Side-chain swaps in an antibody Fv against a Bacteroidota protein

The target was a regulator of ribonuclease activity B domain-containing protein from Bacteroidota.

Target sequence: MQTDLTQLKSIFIKMNEDGFDTKSSLKWSFYFIDTRKDKLELLFRELKDYNYVIEKFDFNKDDEWVLQVSKIDSLTPEKLHKRNIAFNELADFYDAKLYDGWDVEKL

Starting Fv, with heavy (HC) and light (LC) chains each numbered sequentially: VH: QVQLVQSGAEVKKPGASVKVSCKASGYTSTIGLIHWVRQAPGQGLEWMGRILADELWIKYAPRLQDRVTMTRDTSTSTVYMELSSLRSEDTAVYYCARFYQKSGMAYWGQGTTVTVSS VL: DVVMTQSPLSLPVTLGQPASISCKSSQSFGSETQLAFVHWFQQRPGQSPRRLIYKLSKLSSGVPDRFSGSGSGTDFTLKISRVEAEDVGVYYCMQPLHYPSTFGQGTRLEIK

Predicted structure:
Amino acid sequence: MQTDLTQLKSIFIKMNEDGFDTKSSLKWSFYFIDTRKDKLELLFRELKDYNYVIEKFDFNKDDEWVLQVSKIDSLTPEKLHKRNIAFNELADFYDAKLYDGWDVEKL
Amino acid sequence: QVQLVQSGAEVKKPGASVKVSCKASGYTSTIGLIHWVRQAPGQGLEWMGRILADELWIKYAPRLQDRVTMTRDTSTSTVYMELSSLRSEDTAVYYCARFYQKSGMAYWGQGTTVTVSS
Amino acid sequence: DVVMTQSPLSLPVTLGQPASISCKSSQSFGSETQLAFVHWFQQRPGQSPRRLIYKLSKLSSGVPDRFSGSGSGTDFTLKISRVEAEDVGVYYCMQPLHYPSTFGQGTRLEIK
């Protein structure tokens, strides 16, 4: 499930200590999982409208499809918390098994 | 148990605006994806739009997009629908609704009657 | 827009007899996954709507098993195996998947 806001704030502190400039634009990835590819394709149609792009869309060893989307963005713990809540609701709307979380990388 | 509680009935003149609120309550504090649906007297259900409240992603029905605005206040778990330039044809009961796909639960607000008369 | 067309618009039924309501979409949804987004709602007189059927054929909580839903391609059906007095109201099909979301016109079920 999703990390709470207090945990996200701590993670952002660690990210800055590890050399990420969390106040700058970074490449943020978000992961959705389902056993069916076509459900995730429907979900991506909505994500595409908000400028997300596919990074990876593969079938894994656990017989599940994993959709990784990304966006260049400048996020705060508060904004990421709201995004995590929203992406869980979006997964339900499209009947996807799971919003599996996020990661980030430098540009 | 999630409840959607809407603001009270409104009487408006043509040309005015109306703003209807919909507050989510229950054991979850998240608003989620809220649909707005209206029903004119003796008529069927008309979809007005939806709001993914925590990202503020909104899709408006094309027929209404020039007159409808949806907003939210996440601190009070409330979404709003505002309809401007009211006409007599906008007289209707306005509903907010949330549909869960995985759990099979669906919730409708009690409805807000908006009457537009001169 | 995907138009959802219901028939009949008015359905008088004798108590205890079956009822069947048709809903046809103007476009095929293309897959069984997309068909699973068709829902049915019931609106009793003076009340807010409630969902009867989700994912094409699944009963919502508290809905009696005399209701059933089915469909394929563009054709969707709601059936009531034995109509009871409490079933009076208007029934709507809905598709939420293809923007903009659309409802059927409604079928008014009455006891004759």

Every structure and outcome here reflects a computed picture of the interface, and none was measured at the bench.

In the first trial, LC T33N was predicted to be neutral. The CDR-L1 threonine had hydrogen-bonded to target R36 and rested against K39. Asparagine touched both but made no such bond, which suggested that the bond was dispensable. The starting design was retained.

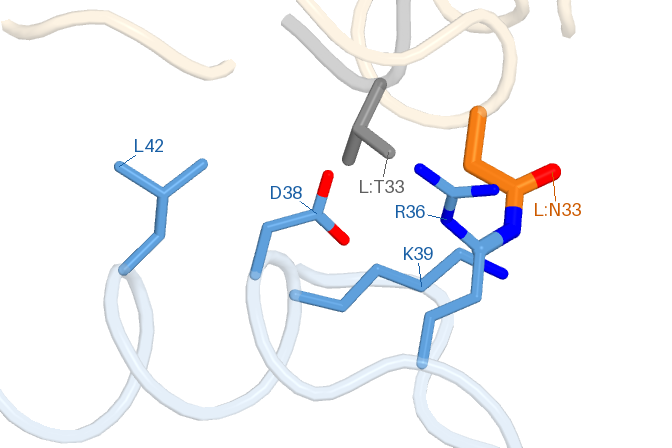
LC T33N near target R36, D38, K39 and L42, with the old side chain gray, the new one orange and target residues blue. Only one of the repeated predictions is pictured each time, with dashes for its possible hydrogen bonds; the text follows the consensus of the predictions, so the two can differ.

HC R50K was predicted to weaken binding greatly. Like arginine, lysine at this CDR-H2 position formed a salt bridge with target E46 and touched F93. Nearby, however, HC E55 lost its contacts with target R83 and A86, including a salt bridge. Arginine's longer reach and flat guanidinium group may have positioned the loop in a way that charge alone could not, and R50 stayed.

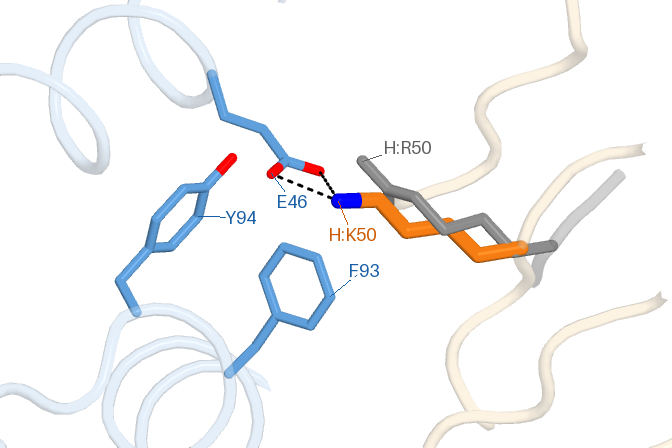
HC R50K with target E46, F93 and Y94.

Predicted affinity increased with LC P96S, which was carried forward. Proline in CDR-L3 had lain against target F93, whereas serine only grazed it. LC F37 gained contact with target L42, and LC L97 lost contact with target Y94. This exchange did not clearly explain the gain, although removing proline's backbone constraint may have let the loop settle better.

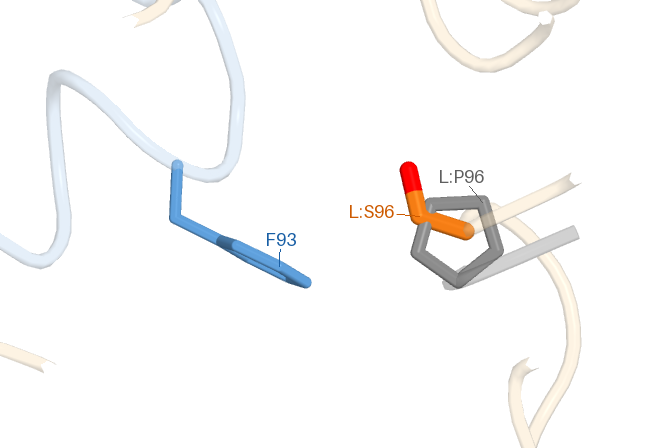
LC P96S beside target F93.

LC A36R/K55Y was predicted to bind worse than the best design so far and was dropped. In CDR-L2, tyrosine replaced lysine's salt bridge to target D95 with a hydrogen bond. In CDR-L1, where alanine had scarcely reached D95, arginine supplied a new salt bridge but also approached the positive target K39. Either that repulsion or the loss of lysine could have been responsible.

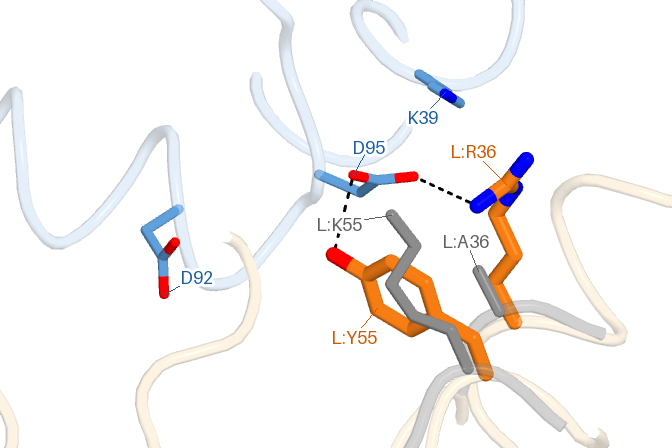
LC A36R/K55Y with target K39, D92 and D95.

HC K102N left predicted affinity about the same and was not kept. The CDR-H3 lysine had reached the backbone of target A96 and K97. The shorter asparagine gave up those hydrogen bonds for one to target D92, while its own backbone remained bonded to D92. One polar contact apparently compensated for the others.

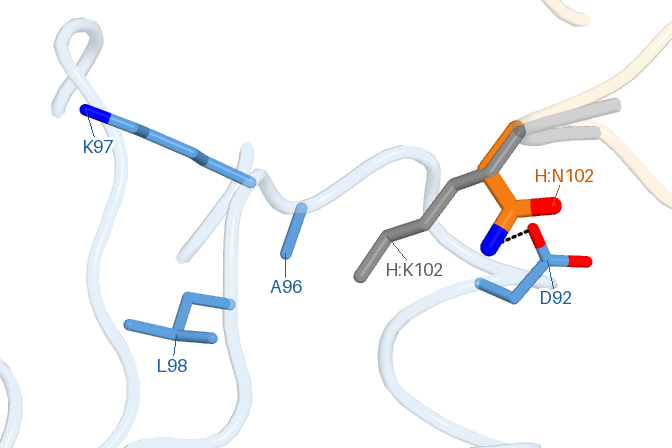
HC K102N among target D92, A96, K97 and L98.

The swap LC F37K was predicted to be neutral, so phenylalanine remained. Its ring in CDR-L1 had nestled against target L42 and Y94, whereas lysine hydrogen-bonded to the backbone of target F93. The site seemed to accept either a nonpolar contact or a polar one.

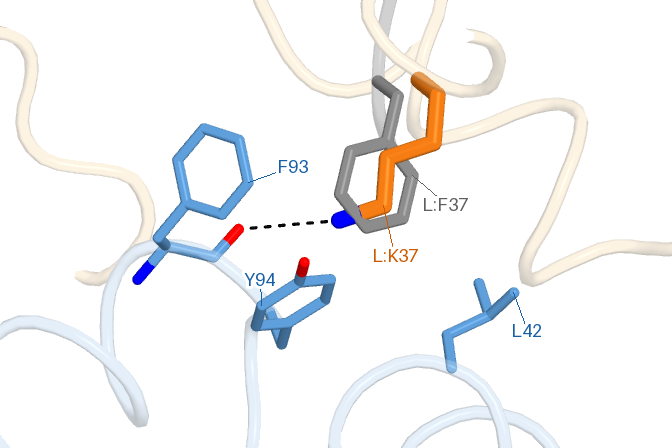
LC F37K with target L42, F93 and Y94.

HC Y100L/LC Y99I was predicted to improve binding, and both swaps joined LC P96S. Tyrosine and leucine at HC 100 in CDR-H3 only brushed target E89 and D92, and neither residue at LC 99 in CDR-L3 made lasting target contact. Around them, HC Q101 gained hydrogen bonds to the backbone of target D92 and F93, and HC L52 reached target E89, although HC Q101 and K102 shed some other contacts. The benefit was probably indirect and could not be assigned to either swap alone.

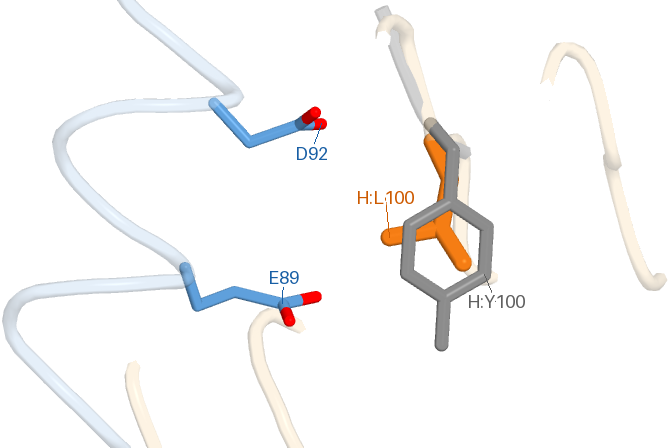
HC Y100L near target E89 and D92.

With HC E55W/L100Q, predicted binding was essentially unchanged, and the pair was set aside. Tryptophan in CDR-H2 gave up glutamate's salt bridge to target R83 and lay along target K79, K82 and R83, whose long aliphatic stems may have offered compensation. Glutamine at HC 100 remained as marginal a contact as leucine, though HC Q101 lost its recently gained hydrogen bonds.

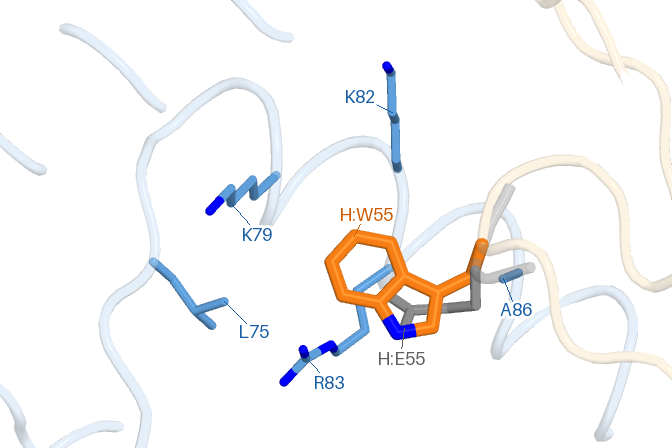
HC E55W with target L75, K79, K82, R83 and A86.

HC L33A was predicted to impair binding. Leucine in CDR-H1 had pressed against target E89 and F93. Alanine preserved the E89 contact and its backbone hydrogen bond but fell short of F93, and HC R50 also lost touch with that ring. New contacts from HC A53 and D54 apparently failed to make up for the poorer cover of F93. Leucine was retained.

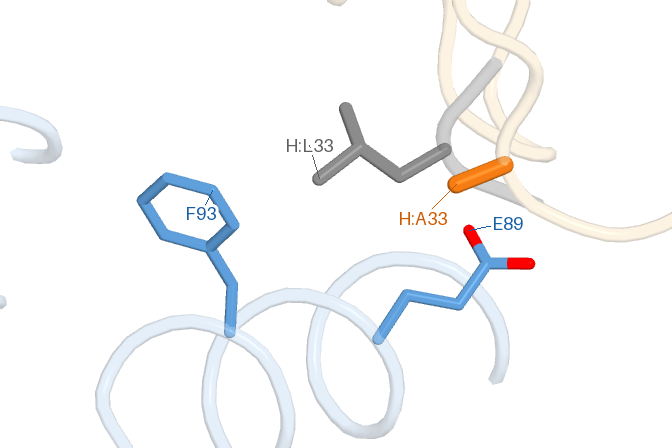
HC L33A beside target E89 and F93.

HC L52V had little effect on predicted affinity and was not adopted. Leucine in CDR-H2 had touched target A86, E89 and L90, and valine still met A86 and L90. A smaller aliphatic side chain thus seemed sufficient for this nonpolar patch of helix, even without reaching E89.

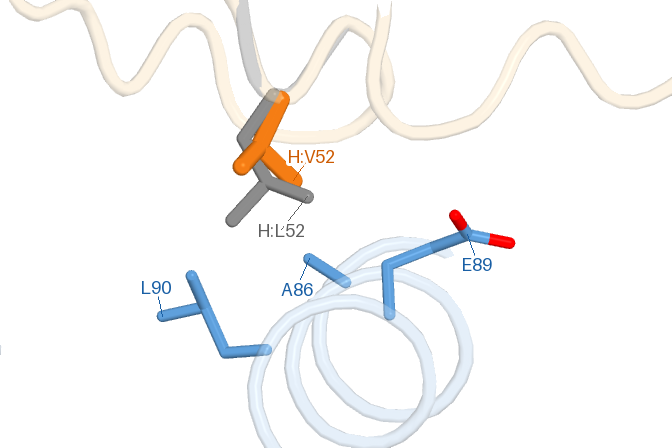
HC L52V with target A86, E89 and L90.

For HC D54G, the prediction was neutral. Aspartate in CDR-H2 had leaned on target K82, I85 and A86, while glycine only skimmed K82 and A86. Those side-chain contacts may have contributed little, or glycine's flexibility may have offset their loss. The best design so far kept its aspartate.

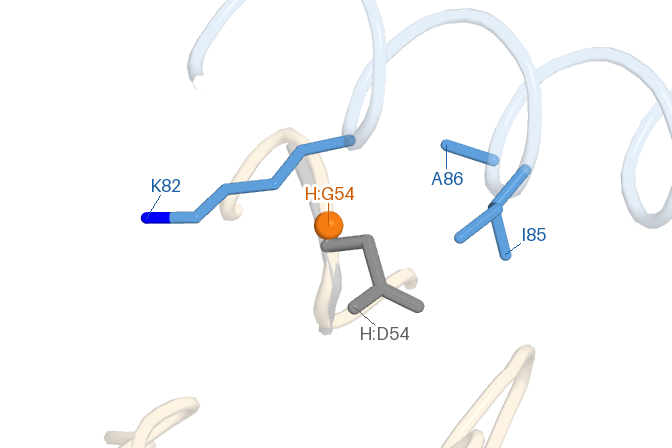
HC D54G near target K82, I85 and A86.

HC L56G was predicted to strengthen binding and was added to the best design so far. Neither leucine nor glycine at this CDR-H2 position made sustained contact with the target, so contacts did not explain the result. Glycine can adopt backbone angles that strain other residues and may have eased the turn between HC E55 and W57.

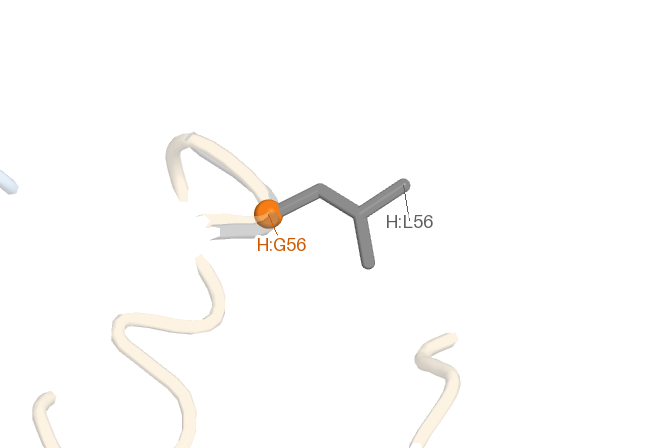
HC L56G, with no target residue close enough to be drawn.

Predicted affinity decreased sharply with HC L33R/LC L97V, and neither swap was kept. Arginine retained leucine's contacts with target E89 and F93 and added salt bridges to E89 and D92. Valine in CDR-L3 still touched target L42 and gained a backbone hydrogen bond to R45. Elsewhere, HC D54, W57 and T74 lost contacts with target A86, E46 and K82, respectively. Burying a bulky charged group may have cost more than the salt bridges returned, but the two swaps were not tested separately.

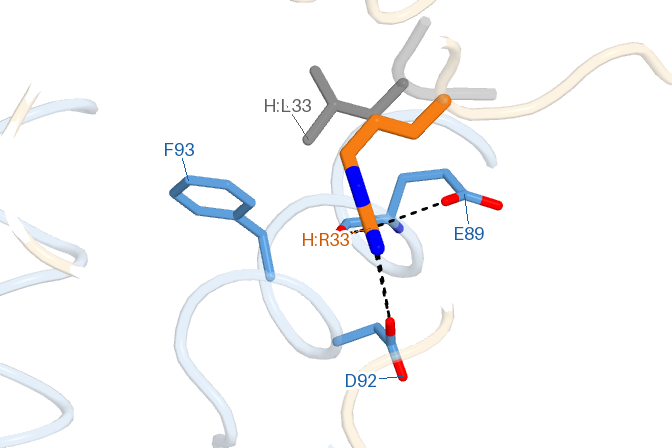
HC L33R with target E89, D92 and F93.

HC I58V/LC E32N was predicted to bind about as well as the best design so far and was not carried forward. Valine in CDR-H2 kept isoleucine's hydrogen bond to target Y50, as suited a bond made through the backbone. Asparagine in CDR-L1 lost glutamate's salt bridge to target R36, suggesting that this charge pair added little.

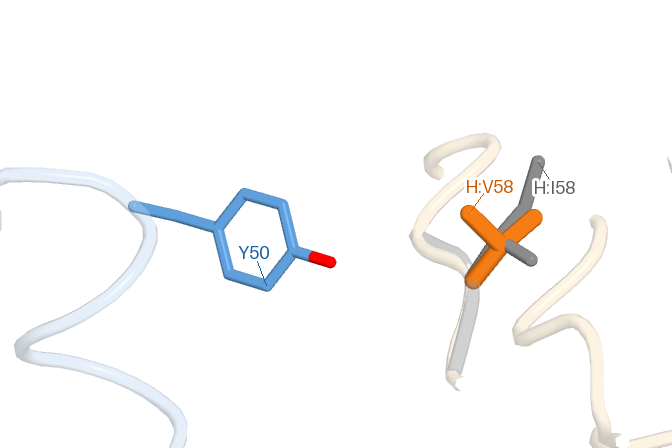
HC I58V beside target Y50.

HC F99R/L100I was predicted to be strongly deleterious and was discarded. Both CDR-H3 positions made only glancing contact around target D92, before and after. Farther away, HC L33 no longer lay against target E89, and HC D54 parted from target K82 and A86. Replacing an aromatic ring with a charge may have disturbed the support beneath the loops, although a contribution from isoleucine could not be excluded.

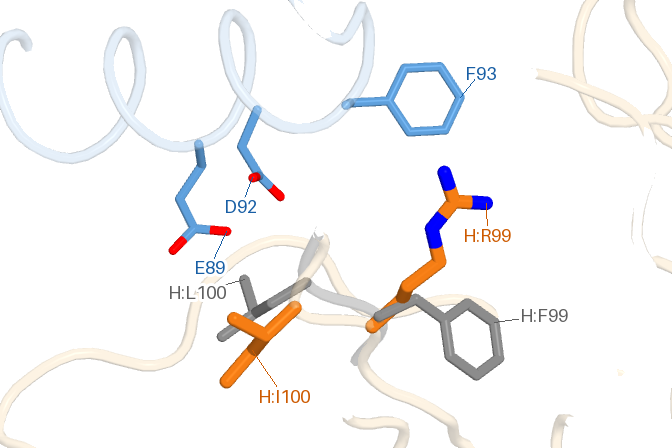
HC F99R/L100I near target E89, D92 and F93.

HC L52H was predicted to bind far worse and was rejected. Histidine kept leucine's contact with target A86 but lost E89 and L90, and HC D54 drew away from target K82 and I85. Valine had lost E89 without penalty, so the likelier causes were the missing L90 contact and the poor fit of a polar ring on a nonpolar patch.

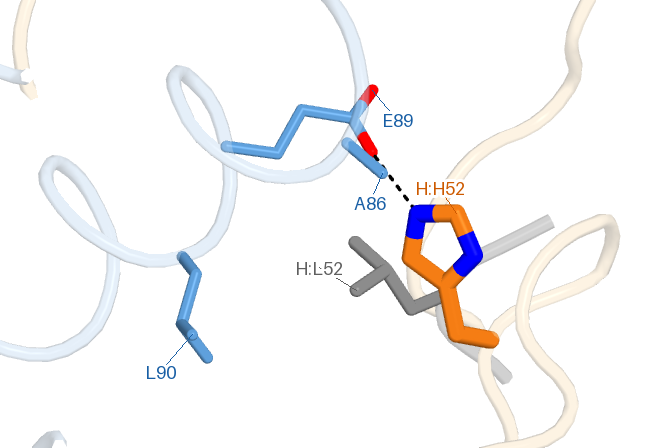
HC L52H with target A86, E89 and L90.

The best design overall carried HC L56G/Y100L and LC P96S/Y99I. It was predicted to bind far better than the starting design, and its interface was modelled with confidence.

Its sequence: VH: QVQLVQSGAEVKKPGASVKVSCKASGYTSTIGLIHWVRQAPGQGLEWMGRILADEGWIKYAPRLQDRVTMTRDTSTSTVYMELSSLRSEDTAVYYCARFLQKSGMAYWGQGTTVTVSS VL: DVVMTQSPLSLPVTLGQPASISCKSSQSFGSETQLAFVHWFQQRPGQSPRRLIYKLSKLSSGVPDRFSGSGSGTDFTLKISRVEAEDVGVYYCMQSLHIPSTFGQGTRLEIK

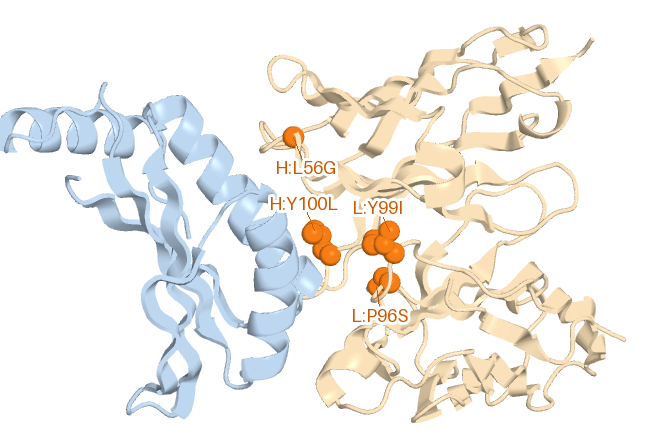
The final complex, with the target pale blue, the binder pale orange and side chains that differ from the start as orange spheres.

Taken together, the predictions favored a binder that covered the target's helical face from K82 to F93, with leucine at HC 33 reaching target F93 and an aliphatic residue, leucine or valine, at HC 52 meeting target A86 and L90. They preferred arginine to lysine at HC 50, against target E46 and F93. The modelled interface also rested on HC W57 against target E46, L47, Y50, Y52 and F87, on backbone hydrogen bonds from CDR-H3 to target D92, and on salt bridges from HC K59, HC R98 and LC K55 to target D49, E89 and D95, respectively, although no trial isolated their importance.

At positions with little direct contact, the predictions favored glycine at HC 56, serine at LC 96, and leucine at HC 100 paired with isoleucine at LC 99. HC 54, HC 102, LC 33 and LC 37 each tolerated the alternative tried. The predictions argued against alanine at HC 33 and histidine at HC 52, and against the paired swaps that placed arginine at HC 33, HC 99 or LC 36, even where a new salt bridge formed.